Biochemist: The target is the TsaB subunit of bacterial N6-L-threonylcarbamoyladenine synthase: MIEVLVITISNPLLIGIYKDKKLLKEIKLDGLTSDKLPMLFKDLLEEFEIKTIAYVNTPGSFMSIKIAYIFLKTICQIKKINFLAIDGFTFNQNSPIKALGKKYFINNNGVVKVDFLPNLSKIQDFELPKSIENIKFSQATLPIYNLPAV

The starting minibinder is: MKFDKYKFFFKTIKLFFPKKDLDPELIKKLMKNWGEFVGDDKEEQKKMKEVNPEVLEEYLKKD

Predicted starting complex, target first:
Amino acid sequence: MIEVLVITISNPLLIGIYKDKKLLKEIKLDGLTSDKLPMLFKDLLEEFEIKTIAYVNTPGSFMSIKIAYIFLKTICQIKKINFLAIDGFTFNQNSPIKALGKKYFINNNGVVKVDFLPNLSKIQDFELPKSIENIKFSQATLPIYNLPAV
Amino acid sequence: MKFDKYKFFFKTIKLFFPKKDLDPELIKKLMKNWGEFVGDDKEEQKKMKEVNPEVLEEYLKKD
């Protein structure tokens, strides 16, 4: 069973292809989500019979999340693929995630706040897990931005 | 440089939407979702309202 995990809140973009819950292929893309995902998924859908696509729906900005959401939701509706989501803190060891200006999203036991970060050395890179067997994805796929509306 | 959501819509549809046996209910769902995606941009909302099944079918037949 082929499942795909898409992380667009990182640079480079991280796309993991999983077979039977174990990482089969890791793809790193430099560039904009809107430029890179369409051709990537054209190739992936030709190569693999994808059962599930999961993406990171929180936290982050409009461009990194909403573009991924609408594109992946469209593909999943057209190709009848199961569409799931998960928070980005799952993939950077629950370290802070860049927000606006000098502020960061900080996850304290499921409560996300935006605050200044006094020590930038606590930030960990995003990484694709070697296995998704113990990761619980959500059916609630709408983007959650965690930023003021205005 | 402004991101062109209308152009992105047609790029996505052209790459992935089937060229034959277009499902009207699937088209309706996609148009609703993409209408919400363009959001409050009045110019893009106007452009998306001009998209109908005949326009979409004609676009999908192009290579």

Structural biologist: All the structures and outcomes here are predictions, with no experimental test behind them.

Biochemist: What does Phe16→Ile/Asn33→Gln do to the binder?

Structural biologist: It is predicted to be deleterious, so the starting design remains the incumbent. Phe16, in the binder's first helix, nestles among target Pro38, Phe41, Lys42, Leu45, Phe71 and Ile75. Asn33, in its second helix, rests against target Lys73 and hydrogen-bonds to Gln77. The candidate cannot be placed reliably on the target. Isoleucine may underfill the ring's space, or the longer glutamine may misplace the hydrogen bond.

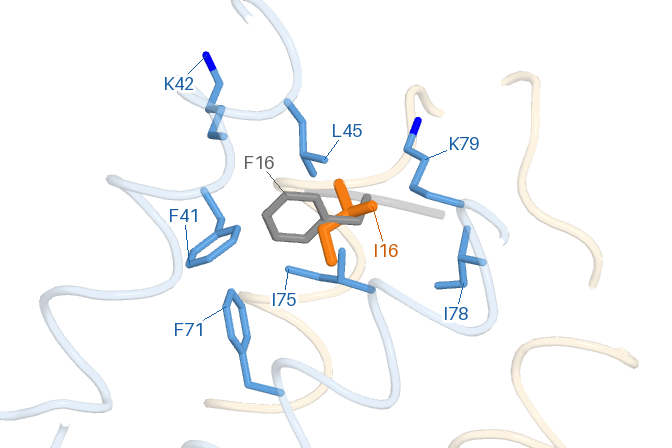
Phe16→Ile, with the old side chain gray, the new one orange, and target Phe41, Lys42, Leu45, Phe71 and Ile75 blue. Throughout, dashed lines are the polar contacts of just the one model drawn; some don't hold up in repeat predictions, and the text doesn't count them.

Biochemist: How about Thr12→Ile/Phe17→Lys?

Structural biologist: That candidate underperforms badly in silico and has no dependable binding geometry. In the incumbent, Thr12 meets target Phe71 and Thr74, while loop residue Phe17 covers target Ile78. A charged lysine is plausibly a poor partner for that nonpolar side chain, though the swaps are not separated here.

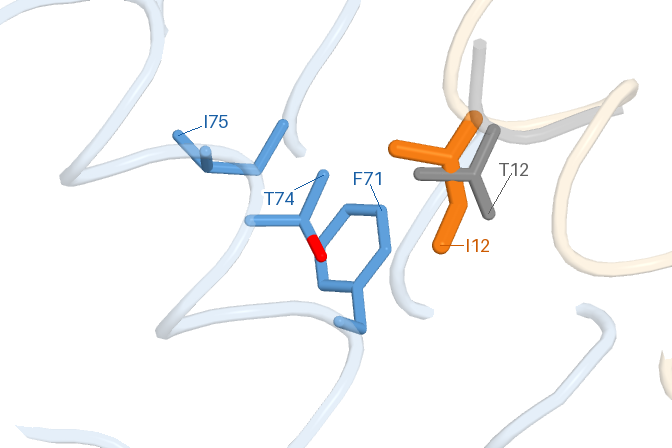
Thr12→Ile beside target Phe71, Thr74 and Ile75.

Biochemist: And Leu30→Tyr/Phe37→Asp?

Structural biologist: The pair is predicted to be severely damaging. Both sit in the binder's second helix, Leu30 against target Thr74, Gln77 and Ile78, and Phe37 against target Phe62, Lys66, Ile67 and Ile70. No convincing complex emerges afterward. Tyrosine may crowd its site, and aspartate would bring a charge to a largely hydrophobic patch, where shedding water is costly.

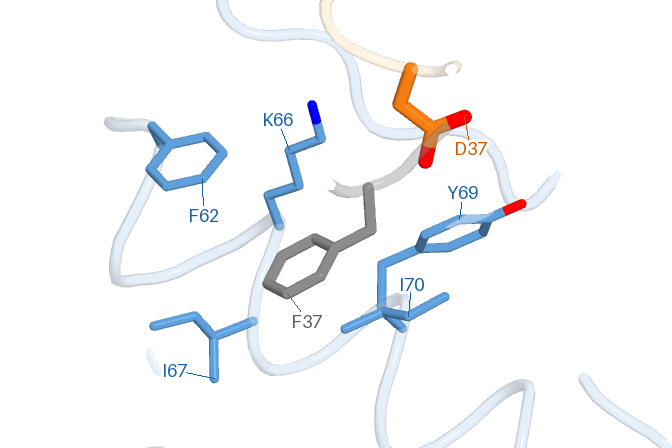
Phe37→Asp, overlaid on the incumbent's pose, with target Phe62, Lys66, Ile67, Tyr69 and Ile70.

Biochemist: What happens with Thr12→Ile/Tyr59→Glu?

Structural biologist: It outperforms the incumbent in silico, and both swaps carry forward. Binder Ile12 keeps threonine's partners, target Phe71 and Thr74, and its hydrocarbon may suit the aromatic ring better than a hydroxyl does. Position 59, in the binder's fourth helix, has no lasting target contact either way, and binder Phe37 loses target Ile67. Neither swap can take sole credit, but the result casts suspicion on Lys17 in the earlier pairing.

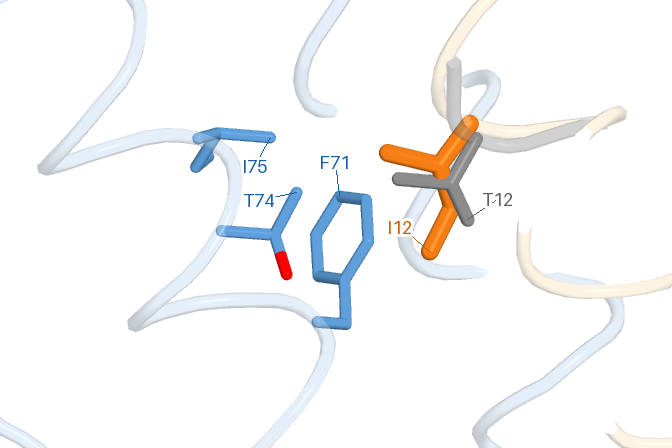
Thr12→Ile with target Phe71, Thr74 and Ile75.

Biochemist: On that background, what about Phe17→Ile/Gly35→Ala?

Structural biologist: It is predicted to be deleterious and is set aside. Binder Ile17 still reaches target Ile78, and position 35, in the second helix, stays off the interface. Binder Phe8 gains target Pro38, while binder Lys29 replaces Leu26 against target Gln77. These shifts don't clearly explain the decline.

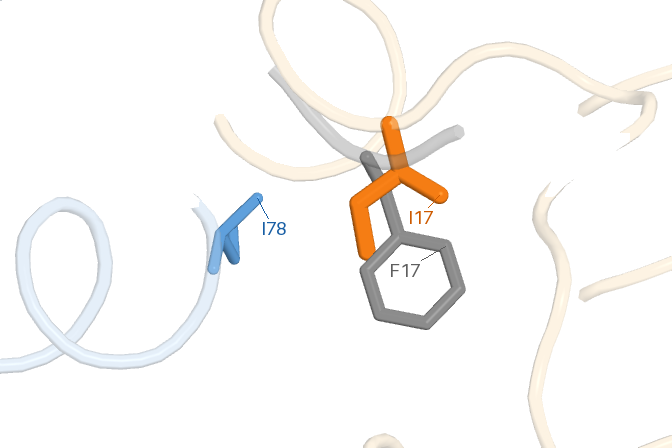
Phe17→Ile next to target Ile78.

Biochemist: How does Lys5→Tyr/Glu57→Lys fare?

Structural biologist: It underperforms in silico, so the incumbent stays. Binder Lys5 has no persistent partner, and tyrosine only grazes target Met63, Lys66 and Ile70. Position 57, in the fourth helix, engages the target in neither form. Binder Lys11 trades target Pro38 for a salt bridge with Asp35, and binder Phe8 and Phe37 gain target Pro38 and Tyr69, respectively. However, binder Ile12 loses target Thr74 and binder Leu26 loses target Gln77, leaving no obvious single cause.

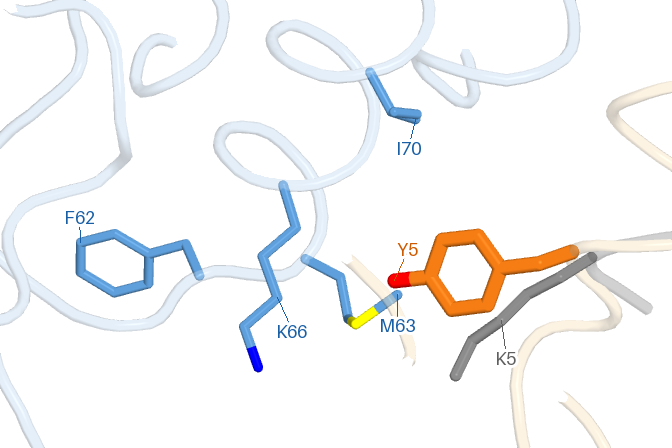
Lys5→Tyr near target Phe62, Met63, Lys66 and Ile70.

Biochemist: What of Leu22→Ile/Met31→Leu?

Structural biologist: This candidate is predicted to be advantageous and becomes the incumbent. Binder position 22 lies in a loop and 31 in the second helix, and neither holds a target contact before or after. The interface offers no explanation, though the binder's own packing may improve.

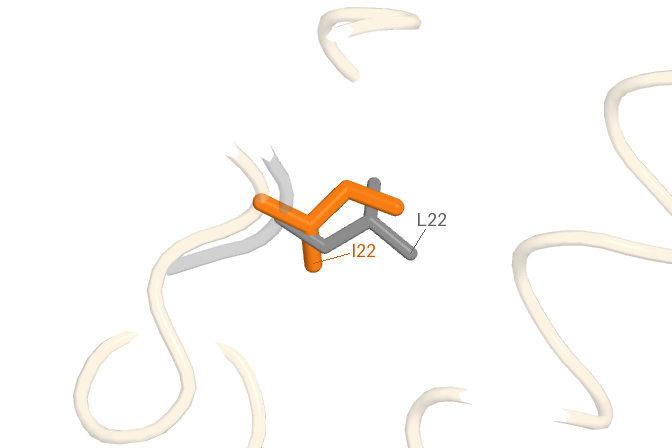
Leu22→Ile, with no target residue near enough to draw.

Biochemist: Suppose the swaps are Lys5→Tyr/Phe17→Ile.

Structural biologist: They are predicted to be damaging and are not kept. Binder Tyr5 brushes target Met63 and Ile67, and binder Ile17 retains target Ile78. The binder's Phe37 gains target Tyr69 and Pro143, but its Lys11 and Leu15 leave target Pro38, and its Ile12 leaves target Thr74. The first helix may be seated less snugly.

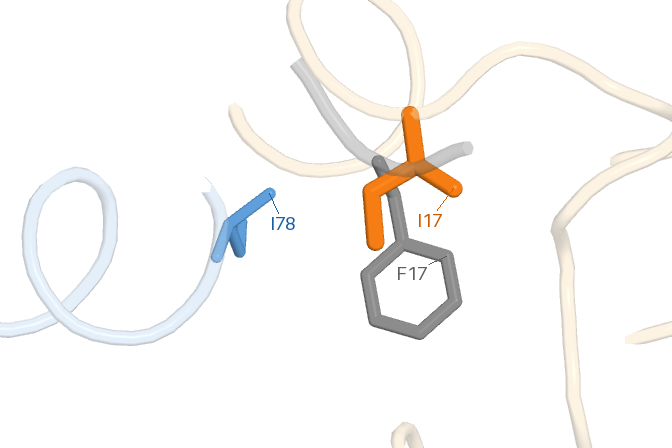
Phe17→Ile beside target Ile78.

Biochemist: And Asp4→Asn/Phe17→Ile?

Structural biologist: In silico, it underperforms by a wide margin. Binder loop position 4 loses its charge but has no stable target partner either way. Although binder Ile17 keeps target Ile78, binder Leu26 loses target Gln77 and Ile78, and binder Ile12 loses target Thr74. Looser packing along that target helix could contribute.

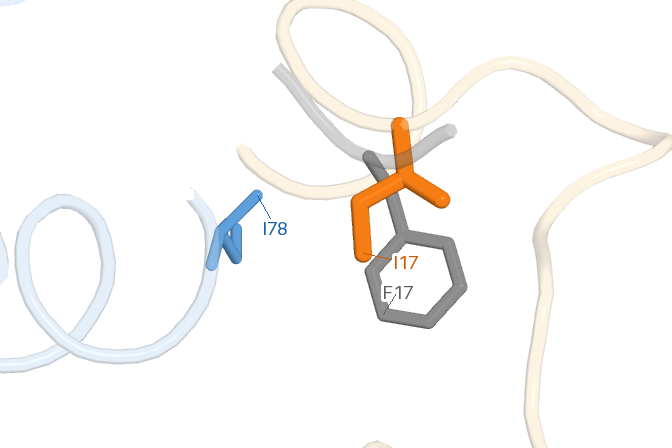
Phe17→Ile and target Ile78.

Biochemist: What does Phe17→Ile/Gly35→Ala do in the present incumbent?

Structural biologist: Here it is predicted to be strongly deleterious. Again binder Ile17 meets target Ile78 and binder Ala35 stays out of contact. Binder Glu36 gains a hydrogen bond to target Tyr69 and a salt bridge to Lys73. Meanwhile, binder Lys11 and Leu15 lose target Pro38, and Leu15 also loses target Met39. The polar gains, which compete with water, may not repay the lost packing.

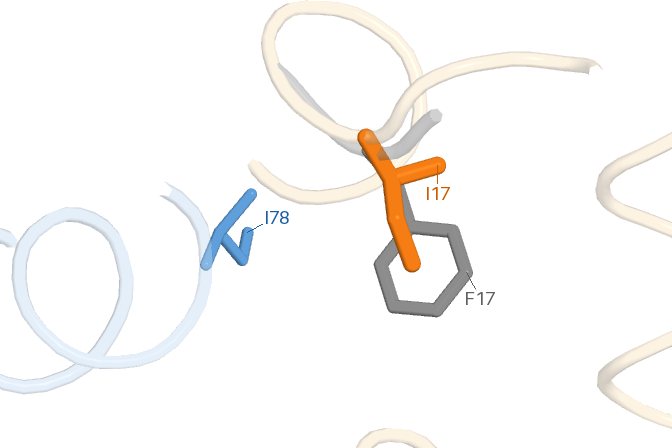
Phe17→Ile alongside target Ile78.

Biochemist: What is the prediction for Asn33→Trp/Phe37→Ile?

Structural biologist: It is predicted to be highly damaging, with no trustworthy placement on the target. Tryptophan replaces the small amide that hydrogen-bonds to target Gln77 and touches Lys73, while isoleucine replaces the ring lying across target Lys66 and Ile70. Excess bulk at one site or lost coverage at the other could be responsible.

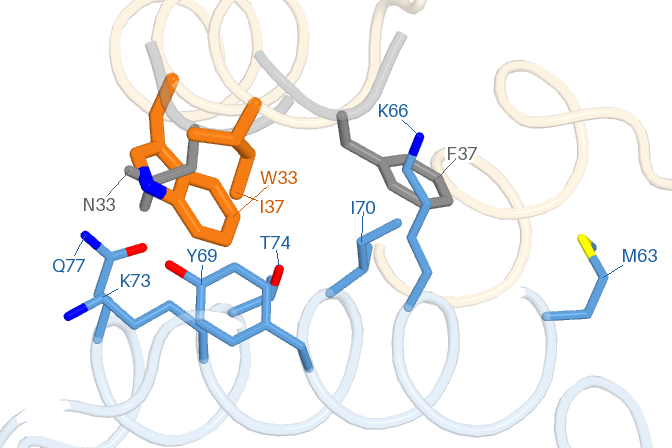
Asn33→Trp/Phe37→Ile with target Lys66, Tyr69, Ile70, Lys73 and Gln77.

Biochemist: How about Phe16→Val/Leu26→Ser/Trp34→Phe/Phe37→Tyr?

Structural biologist: That candidate greatly underperforms in silico, and its bound arrangement is uncertain. Valine shrinks the side chain amid target Phe41, Leu45 and Phe71, and serine removes hydrocarbon facing target Gln77 and Ile78. Binder Trp34 leans on target Ile70 and hydrogen-bonds to Thr74, a bond phenylalanine's ring cannot make. Tyrosine adds a hydroxyl near target Lys66 and Ile70. Any of these could matter.

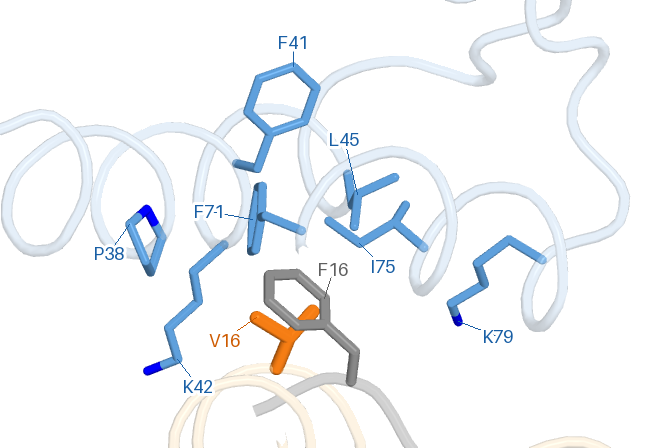
Phe16→Val among target Pro38, Phe41, Lys42, Leu45, Phe71 and Ile75.

Biochemist: And Ile12→Val/Phe16→His?

Structural biologist: The combination is predicted to be markedly deleterious. Binder Val12 keeps target Phe71 but not Thr74. Binder His16 hydrogen-bonds to the backbone of target Pro38 and still meets Phe41, Lys42 and Ile75, yet gives up target Leu45, Phe71 and Lys79. A smaller, polar ring probably suits this greasy pocket poorly, though valine may share the blame.

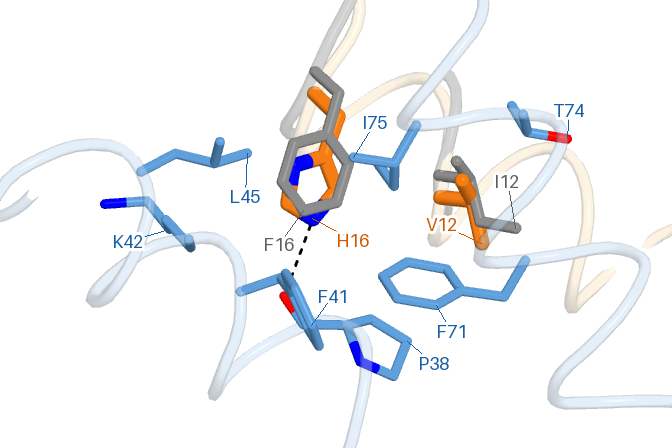
Ile12→Val/Phe16→His with target Pro38, Phe41, Leu45, Phe71, Thr74 and Ile75.

Biochemist: What comes of Phe16→Leu/Pro18→Lys?

Structural biologist: It underperforms heavily in silico, leaving no credible docking. Leucine is hydrophobic but lacks the flat ring that spans the pocket around target Phe41 and Phe71. Binder Pro18 only skims target Ile78, but its rigidity may shape the loop, so either swap could be at fault.

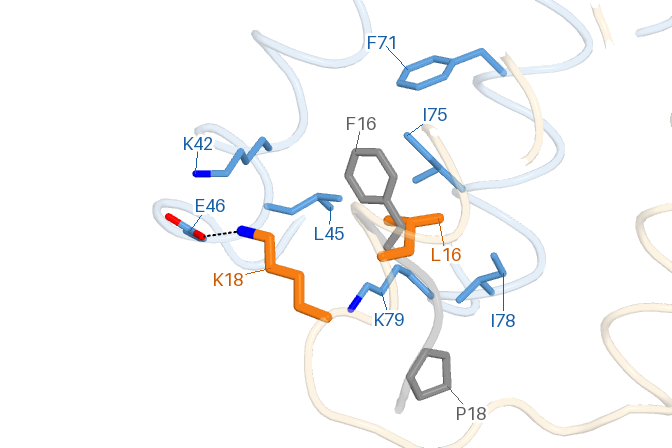
Phe16→Leu/Pro18→Lys near target Lys42, Leu45, Phe71, Ile75 and Ile78.

Biochemist: What about Lys5→Tyr/Phe17→Ile/Gly35→Ala/Met48→Phe?

Structural biologist: It is predicted to be beneficial, and all four swaps enter the incumbent. Binder Tyr5 lightly touches target Met63, Lys66 and Ile70, and binder Ile17 keeps target Ile78. Positions 35 and 48 remain off the interface. The binder's Phe37 gains target Tyr69, while its Lys11, Ile12 and Leu15 lose target Pro38, Thr74 and Met39, respectively. Those contacts don't explain the gain. Phe48, in the binder's third helix, is the only swap absent from earlier losing candidates and might firm up the core, but the combination itself could be what counts.

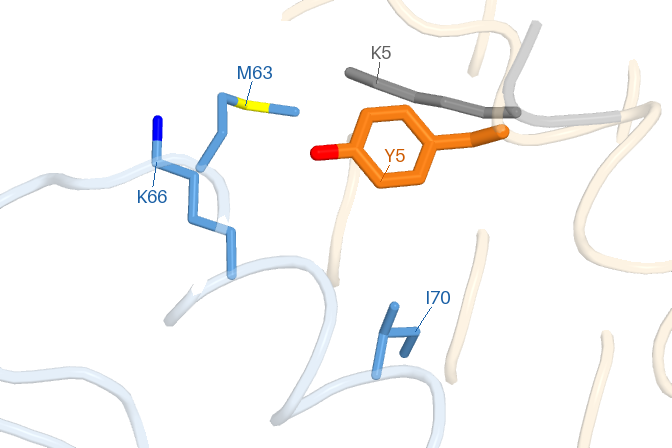
Lys5→Tyr beside target Met63, Lys66 and Ile70.

Biochemist: How does Phe3→Tyr/Phe16→Val compare?

Structural biologist: It is predicted to be very damaging, and the incumbent stands. In the binder's opening loop, Tyr3 keeps target Met63 and Ile67 but loses Ser34. Of phenylalanine's former partners, binder Val16 reaches only target Ile75. Binder Leu15 picks up target Lys42, which probably cannot offset a mostly vacated pocket.

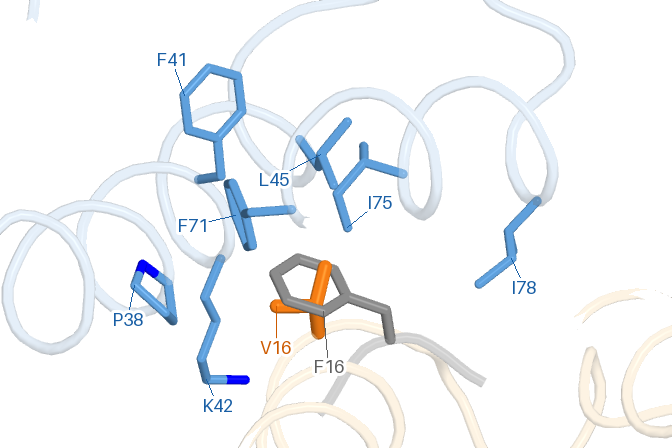
Phe16→Val with target Pro38, Phe41, Lys42, Leu45, Phe71 and Ile75.

Biochemist: Which design is best overall?

Structural biologist: The one carrying Lys5→Tyr/Thr12→Ile/Phe17→Ile/Leu22→Ile/Met31→Leu/Gly35→Ala/Met48→Phe/Tyr59→Glu. It far outperforms the start in silico, with a confidently predicted interface. Its sequence is: MKFDYYKFFFKIIKLFIPKKDIDPELIKKLLKNWAEFVGDDKEEQKKFKEVNPEVLEEELKKD

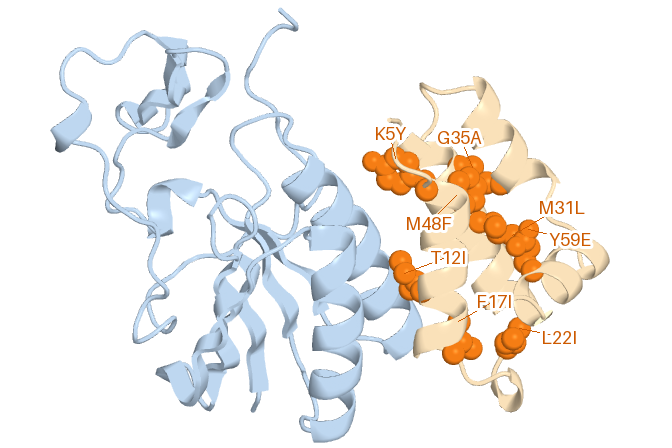
The final complex, with the target pale blue, the binder pale orange, and side chains that differ from the start as orange spheres.

Biochemist: So what does this target want from a binder?

Structural biologist: The predictions favor a mostly hydrophobic face laid across its helices. Binder Phe16 fills the pocket of target Pro38, Phe41, Lys42, Leu45, Phe71 and Ile75. Binder Phe3 and Phe8 cover target Ser34 and Ile67, and binder Ile12 meets target Phe71. The binder's nonpolar Ile17, Leu26 and Leu30 surround target Ile78, while its aromatic Phe37 lies over target Lys66, Tyr69 and Ile70. Hydrogen bonds join the binder's Asn33 to target Gln77 and its Trp34 to target Thr74.

The predictions disfavor candidates with smaller or polar residues at binder position 16, charge at 17 or 37, or extra bulk at 30 or 33, although each such swap comes with others. New polar contacts do not assure improvement. Swaps away from the interface appear in every improving candidate, so the favored approach is to preserve the aromatic anchors and hydrogen bonds while varying the scaffold behind them.